Engineer: The target is bacterial peptide deformylase: MKVLTTPHPFLRHTAKPINQLTTKTIREALQMIDTLKQARDPEGVGLAATQVGLDKRIFILLKPDKQATIYINPQIITTSKLTTSQKYPQDQDRPLEGCLSIPRIWGFVDRPYRIKARYQTFNSDQSNPTLTTVTKTLEGFRAIAFQHETDHLNGILFTDHILKQNGTILKETPSGLQPIKPELLLS

The starting nanobody, numbered sequentially: EVQLVESGGGLVQPGGSLRLSCAASGRTFNIYNMGWFRQAPGQEREFVALISRGDGDADYSDSAKGRFTISRDNAKNTVYLQMNSLKPEDTGVYFCAAELGVIAYIRYWGQGTQVTVSS

The two are predicted to dock like this:
């Protein structure tokens, strides 16, 4: 699949819930996994369906061993008062967000540090997979990733949060990550 | 931006042990997930182990589980790979990797250290 980049208007779409697991939906999820695994410069960890032009509430996260988890109809049930900027008060310790749909752009986003998440999933290795519901408390990097990918399904980019928070947008340069003016950001 | 230097490779007999080290410089070490990958001649580079920043949760490939242990020392800016019960199939160049980011990452590579398991 082709990863859409800013300012493509489909990145602003609100994806539709999945009511049943169809053969087409399974195939699309598998294609998203392949697309994410093949991403280079940057390497991909997460991919939402809207980033590949699919109007479905699906996202994929990869583990370090490249095993994929499929997230369907993800919901954030509760969020902590503790935020990532409070947990990581120094920028050099803060998780850095990037996105396959916004090449060369990075930044720190202040988010709830801990969330209670609910989603559906299926095992793509099974010949007749069925949806199962998972409710799980996530924190740190996992909570950030879940929130980032859920935002994509609502047409929200991580850079939207940075701008609202009066944060810094960083761009890759030959000399490293450098701040840029918000006016240079494609959205 | 980060520079990575591996050491500790060498020739070892089957069933032996080696400890690899990777020293990081340039940026604050604790912001990186740190990992080890390996490449045998004529093969693609494959994942061996990763240790996350923060709490240091470790993940292993199927071939490494139970034999290899990844650890990190943030005070020394160093990641280690303890390799036990080595097999000829473990022969290859072992690369240190540093990963910056959460949902996408910039990956930096070391130059590699040779590990040879042969009688």
């Amino acid at each position: 699949m082709k990863v859409l980049t800013t300012p493509h208007p489909f990145l602003r779409h609100t994806a539709k819930p999945i009511n049943q697991l169809t053969t087409k939906t399974i195939r699309e999820a598998l294609q998203m996994i392949d697309t994410l695994k093949q991403a280079r410069d940057p390497e991909g960890v997460g991919l939402a369906a809207t980033q590949v032009g699919l109007d479905k509430r699906i996202f994929i996260l990869l583990k370090p061993d490249k095993q994929a988890t499929i997230y369907i109809n993800p919901q954030i049930i509760t969020t902590s008062k503790l935020t990532t900027s409070q947990k990581y008060p120094q920028d050099q310790d803060r998780p850095l967000e990037g996105c396959l749909s916004i090449p060369r752009i990075w930044g720190f986003v202040d988010r709830p540090y801990r969330i209670k998440a609910r989603y559906q999933t299926f095992n793509s290795d099974q010949s007749n997979p069925t949806l199962t519901t998972v409710t799980k408390t996530l924190e740190g990097f996992r909570a950030i990733a879940f929130q980032h990918e859920t935002d994509h399904l609502n047409g929200i980019l991580f850079t939207d949060h940075i701008l609202k928070q009066n944060g810094t947008i960083l761009k890759e340069t030959p000399s490293g990550l450098q701040p840029i003016k918000p006016e240079l950001l494609l959205s | 931006e980060v520079q990575l230097v591996e050491s500790g490779g060498g020739l070892v007999q089957p069933g032996g042990s080696l400890r690899l080290s990777c020293a990081a410089s340039g940026r604050t070490f604790n912001i990186y997930n740190m990992g080890w990958f390996r490449q045998a001649p004529g093969q693609e580079r494959e994942f061996v182990a990763l240790i996350s920043r923060g709490d240091g949760d470790a993940d292993y490939s199927d071939s490494a589980k139970g034999r290899f242990t990844i650890s990190r020392d943030n005070a020394k800016n160093t990641v280690y790979l303890q390799m036990n019960s080595l097999k000829p199939e473990d022969t290859g160049v072992y690369f240190c990797a540093a990963e910056l980011g959460v949902i996408a990452y910039i990956r930096y590579w070391g130059q590699g250290t040779q590990v040879t398991v042969s009688s």

Analyst: All structures and binding effects here are predictions and may be mistaken.

Engineer: Does the I106W mutant show enhanced affinity over the starting design?

Analyst: No, predicted affinity is greatly diminished. The binder's I106, in CDR3, rests against target W106 and E172, and the mutant has no reliable pose. The indole may be too bulky there.

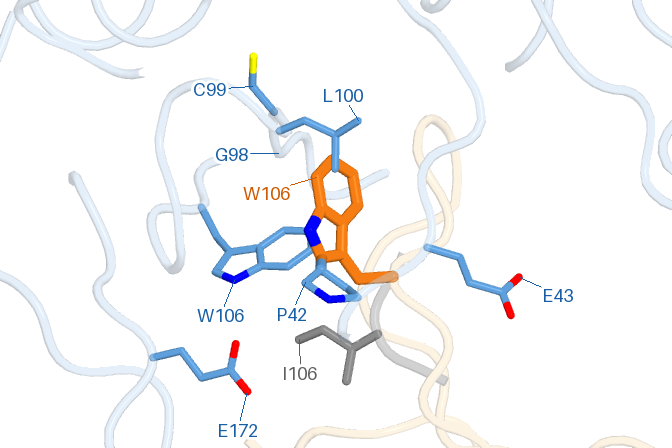
I106W near target W106 and E172, with the old side chain gray, the new one orange and target residues blue. Each close-up shows one of several predicted models, with close polar atoms joined by dashes; some don't hold up in repeat predictions, and the text doesn't count them.

Engineer: Give me a call on V102S/I103F: keep, cut, or indifferent?

Analyst: Cut; predicted binding worsens sharply. In CDR3, V102 nestles against target P95, F141 and I144, while I103 meets G46, E97, A145 and H148. No dependable pose remains. Serine gives up nonpolar surface and phenylalanine adds bulk, so either could be responsible.

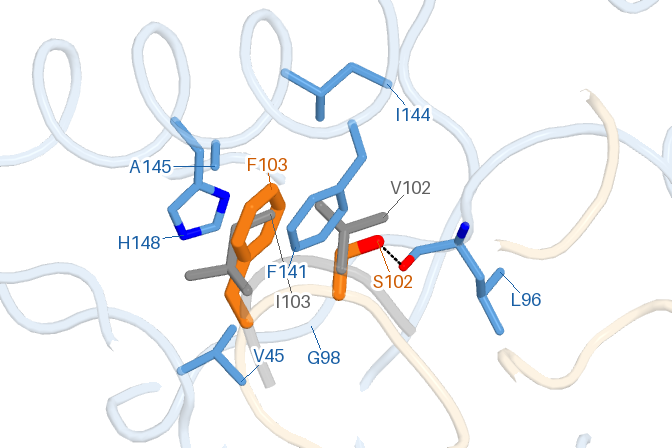
V102S/I103F amid target V45, F141, I144 and H148.

Engineer: Does L50K make this a weaker binder?

Analyst: No, predicted binding is essentially unchanged. L50, in CDR2, leans on target P64, whereas lysine finds no lasting partner. Hydrogen bonds from binder N30 and R53 to target D93 also go, so these contacts seem dispensable.

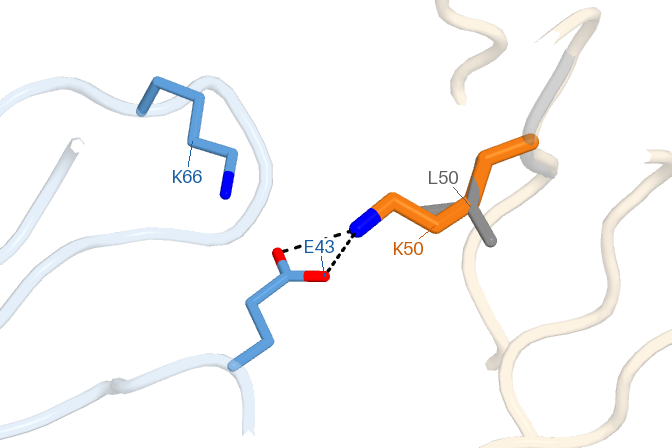
L50K with target E43 and K66, the old binder overlaid on the new pose.

Engineer: Does the nanobody bind better with D57N/G101S/I103V?

Analyst: No, it is predicted to bind worse, with no trustworthy pose. D57 in CDR2 has no stable contact, and G101 in CDR3 only grazes target L96, W106 and F141. Serine might crowd that spot, or valine underfill the I103 pocket.

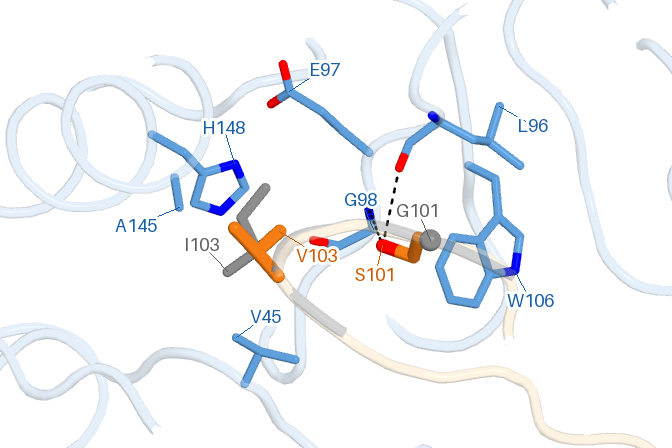
G101S and I103V near target L96, W106, A145 and H148.

Engineer: Is affinity enhanced with V102I/I106P?

Analyst: No, computed affinity is much diminished, and the pose is uncertain. Both positions anchor CDR3. Proline restricts the backbone and could distort the loop, but its effect isn't isolated.

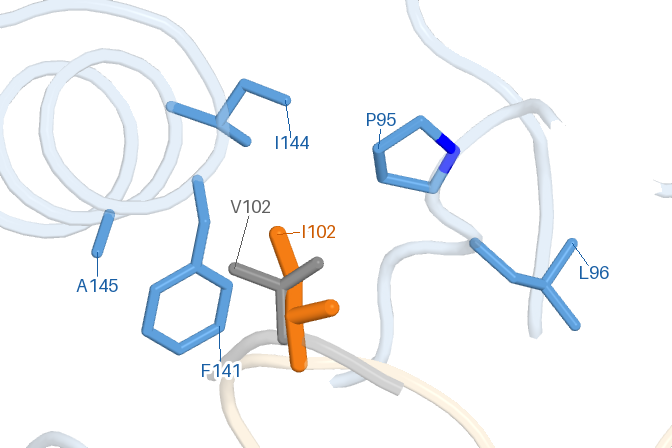
V102I beside target P95, F141 and I144.

Engineer: Keep or cut R27K/D57Q/L100F?

Analyst: Indifferent; predicted binding is flat. The binder's residue 100, in CDR3, trades target L96 for W106 and L177. Q57 brushes target F141, and residue 27 in CDR1 loses its faint touch on L177. Binder D55 gains target Y88 while hydrogen bonds to D93 disappear, so gains and losses may cancel.

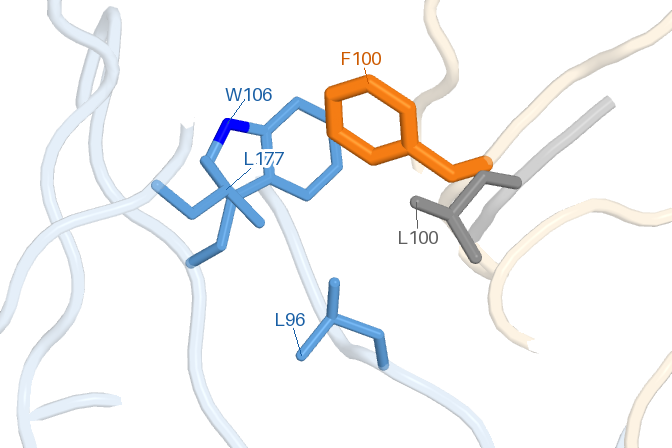
L100F near target L96, W106 and L177.

Engineer: Does S52E/D57E weaken binding?

Analyst: No, predicted binding is stronger, and this becomes the incumbent. Neither CDR2 position has a steady contact beforehand. Afterward E52 merely skims target P64, and binder A104 gains target W106. Long acidic side chains could suit the target's nearby R142, but these contacts don't explain the gain.

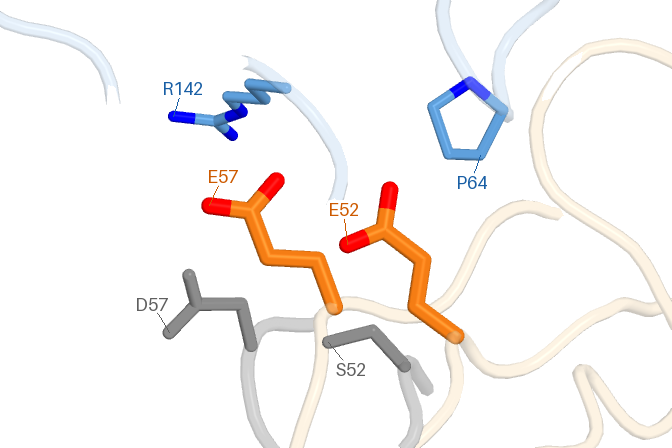
S52E/D57E with target P64 and R142.

Engineer: Does it bind better with I103L/Y105W?

Analyst: No, far worse in the prediction, with no credible pose. In the incumbent, I103 hydrogen-bonds through its backbone to target V45 and G46, as its CDR3 neighbor Y105 does to E43. Different branching or a larger ring could disrupt that pairing.

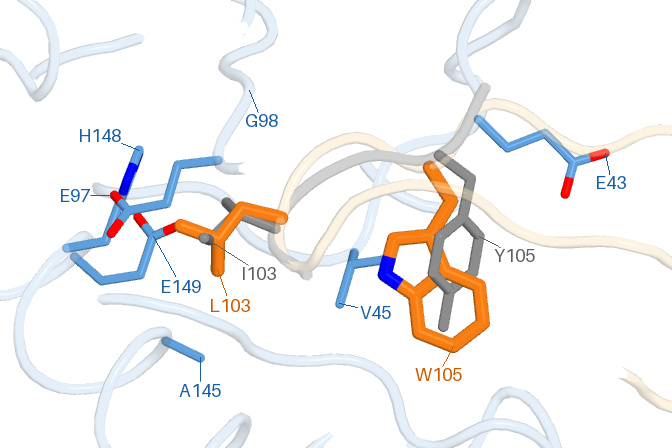
I103L/Y105W among target E43, V45, A145 and H148.

Engineer: Does A104L enhance affinity over the incumbent?

Analyst: No, predicted affinity is comparable. This CDR3 alanine touches target P42 and W106, and leucine adds the target's G98, C99 and L100. There seems to be room, but filling it brings no clear benefit.

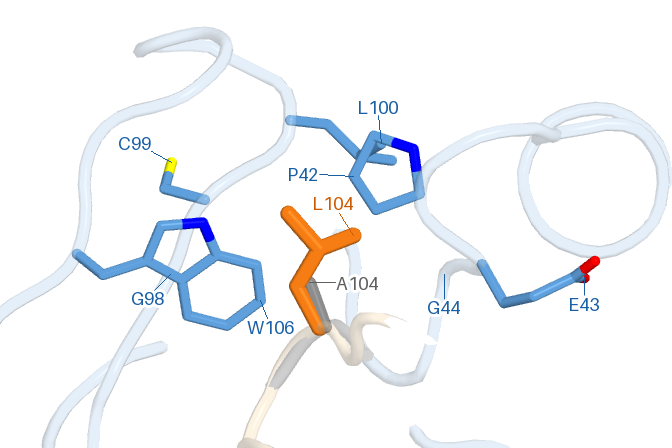
A104L beside target P42, C99, L100 and W106.

Engineer: What's your call on E52N/Y105F?

Analyst: Indifferent; modelled binding is flat. N52 loses the slight touch on target P64, while F105 preserves tyrosine's backbone bond to E43 and its packing against E43 and V45. The hydroxyl looks unnecessary, though the mutations could offset each other.

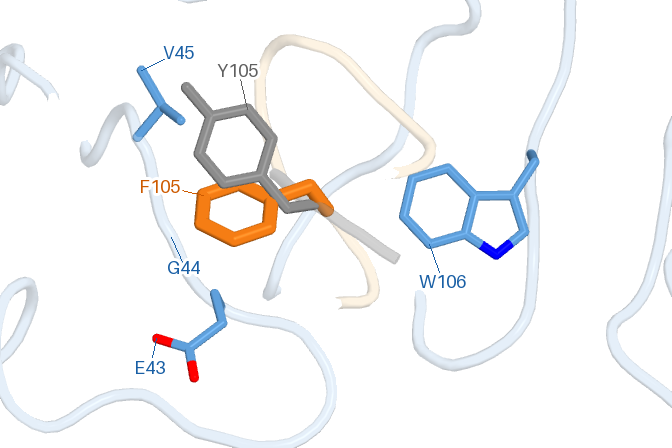
Y105F alongside target E43, G44 and V45.

Engineer: Does I106V make it a weaker binder?

Analyst: Yes, it is predicted to be weaker. Valine keeps target W106 but exchanges L177 for P42, and binder V102 and I103 lose target I144 and E97, respectively. The shorter side chain may let the loop shift. With tryptophan also faring badly, the position appears sensitive to size.

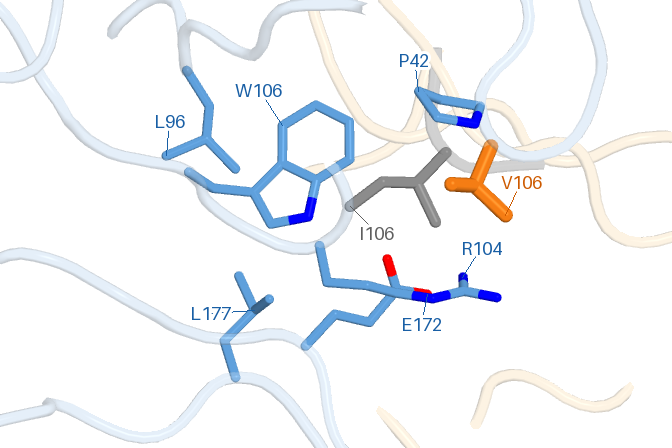
I106V near target P42, W106 and L177.

Engineer: Is binding better with D59N?

Analyst: Yes, predicted binding is better, making this the incumbent. D59, in CDR2, lies against target D65, whereas asparagine settles on P64. Removing a negative charge beside another probably relieves repulsion.

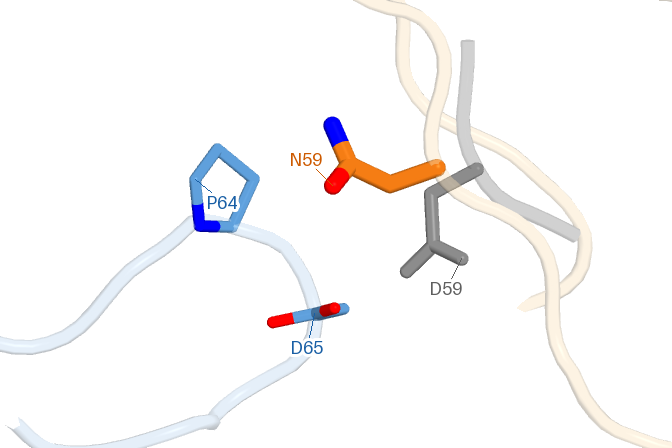
D59N next to target P64 and D65.

Engineer: Does V102R/I103V show enhanced affinity?

Analyst: No, expected affinity is severely diminished, and no pose is convincing. Arginine brings a long, charged chain to valine's nonpolar site on target P95, F141, I144 and A145. That seems a poor match, though shortening I103 may also hurt.

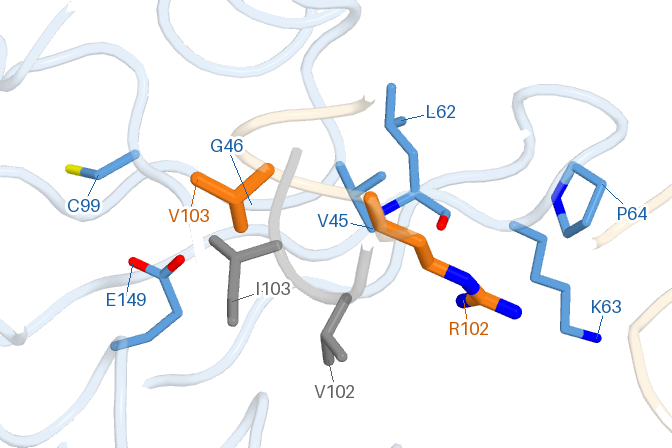
V102R/I103V overlaid on the earlier design's pose, with target V45, G46, K63 and E149.

Engineer: Keep, cut, or indifferent on N30H/Y32F/Y105F?

Analyst: Keep; predicted binding improves, so this is the new incumbent. In CDR1, H30 packs against and hydrogen-bonds to target D93, where N30 no longer holds a contact. Residue 32 has no steady partner either way. F105 adds target G44, and binder E57 forms a salt bridge with R142. No single mutation can take the credit from this mutant.

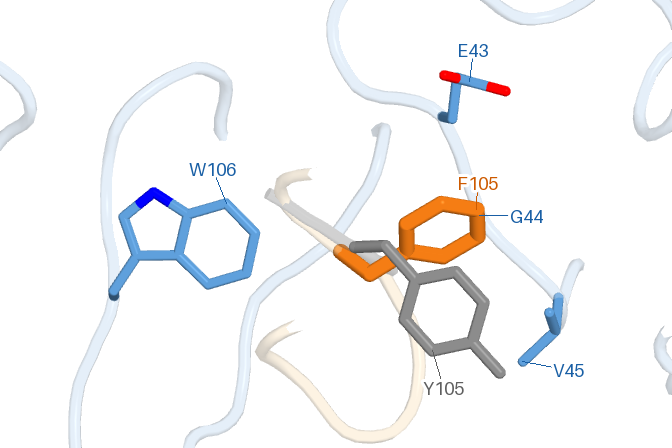
Y105F against target E43, G44 and V45.

Engineer: Does the reversion F105Y weaken binding?

Analyst: Yes, computed binding is weaker. Tyrosine gains a hydrogen bond to target E43 but loses G44, and the binder's framework F47 leaves target P64. Phenylalanine is therefore favored in this background, perhaps because it seats better without the hydroxyl.

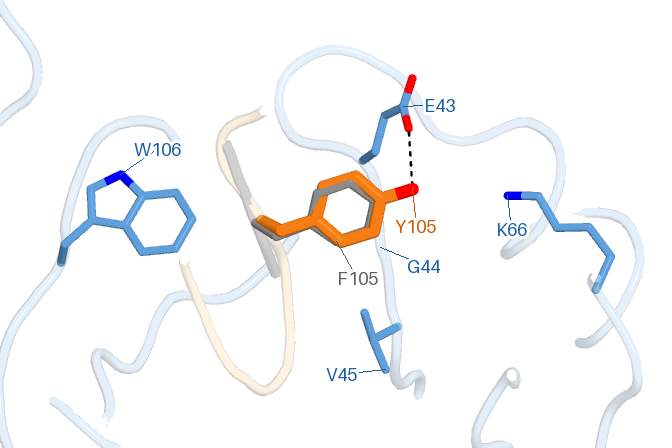
F105Y by target E43, G44, V45 and K66.

Engineer: Does it bind better with the reversion N59D?

Analyst: No, predicted binding is worse. Aspartate keeps target P64 and even hydrogen-bonds to the D65 backbone, but puts like charges close together. The incumbent's salt bridge from E57 to target K63 also vanishes. This supports the repulsion explanation.

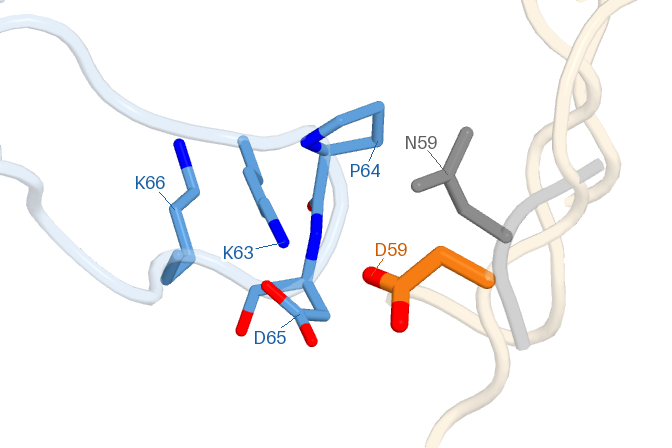
N59D near target K63, P64 and D65.

Engineer: Is affinity enhanced with R53W/V102I/I106T?

Analyst: No, predicted affinity is diminished. W53, in CDR2, extends from target F141 onto Y88, P95 and I144. I102 retains most of valine's packing, but T106 scarcely reaches target W106 and E172. That loss is a plausible cause, given I106V, although it isn't isolated here.

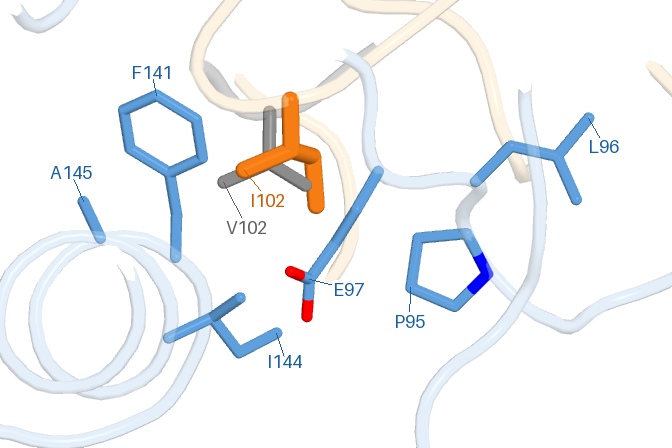
V102I among target P95, F141, I144 and A145.

Engineer: Which design comes out best overall?

Analyst: The one carrying N30H/Y32F/S52E/D57E/D59N/Y105F. It is predicted to bind far better than the start, with a confidently modelled interface.

Its sequence is: EVQLVESGGGLVQPGGSLRLSCAASGRTFHIFNMGWFRQAPGQEREFVALIERGDGEANYSDSAKGRFTISRDNAKNTVYLQMNSLKPEDTGVYFCAAELGVIAFIRYWGQGTQVTVSS

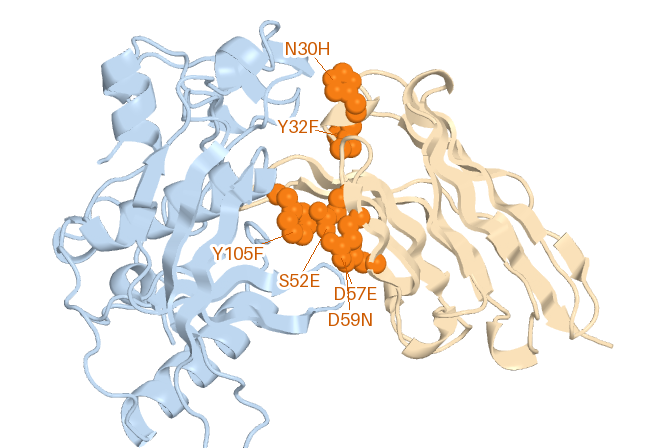
The final complex, with the target pale blue, the binder pale orange and side chains that differ from the start as orange spheres.

Engineer: What does this target want from a binder?

Analyst: The predictions favor a closely fitted, nonpolar CDR3, with backbone hydrogen bonds from V102, I103 and F105 to target L96, V45 and E43, respectively. They favor valine at 102 against target P95 and F141, isoleucine at 103 against A145 and H148, phenylalanine at 105 along E43 to V45, and isoleucine at 106 against W106. Position 104 accepts alanine or leucine.

Around that core, the favored design has complementary polar groups. Binder E52 and E57 pair with target R142, E57 also with K63, and R107 with E43. H30 bonds to target D93, and neutral N59 sits on P64.

The predictions argue against a negative charge at binder position 59, tyrosine at 105, and enlarging or shrinking I106. Every mutant altering V102 or I103 also fares worse, though always with several mutations at once. Extra contacts alone are no assurance of better predicted binding.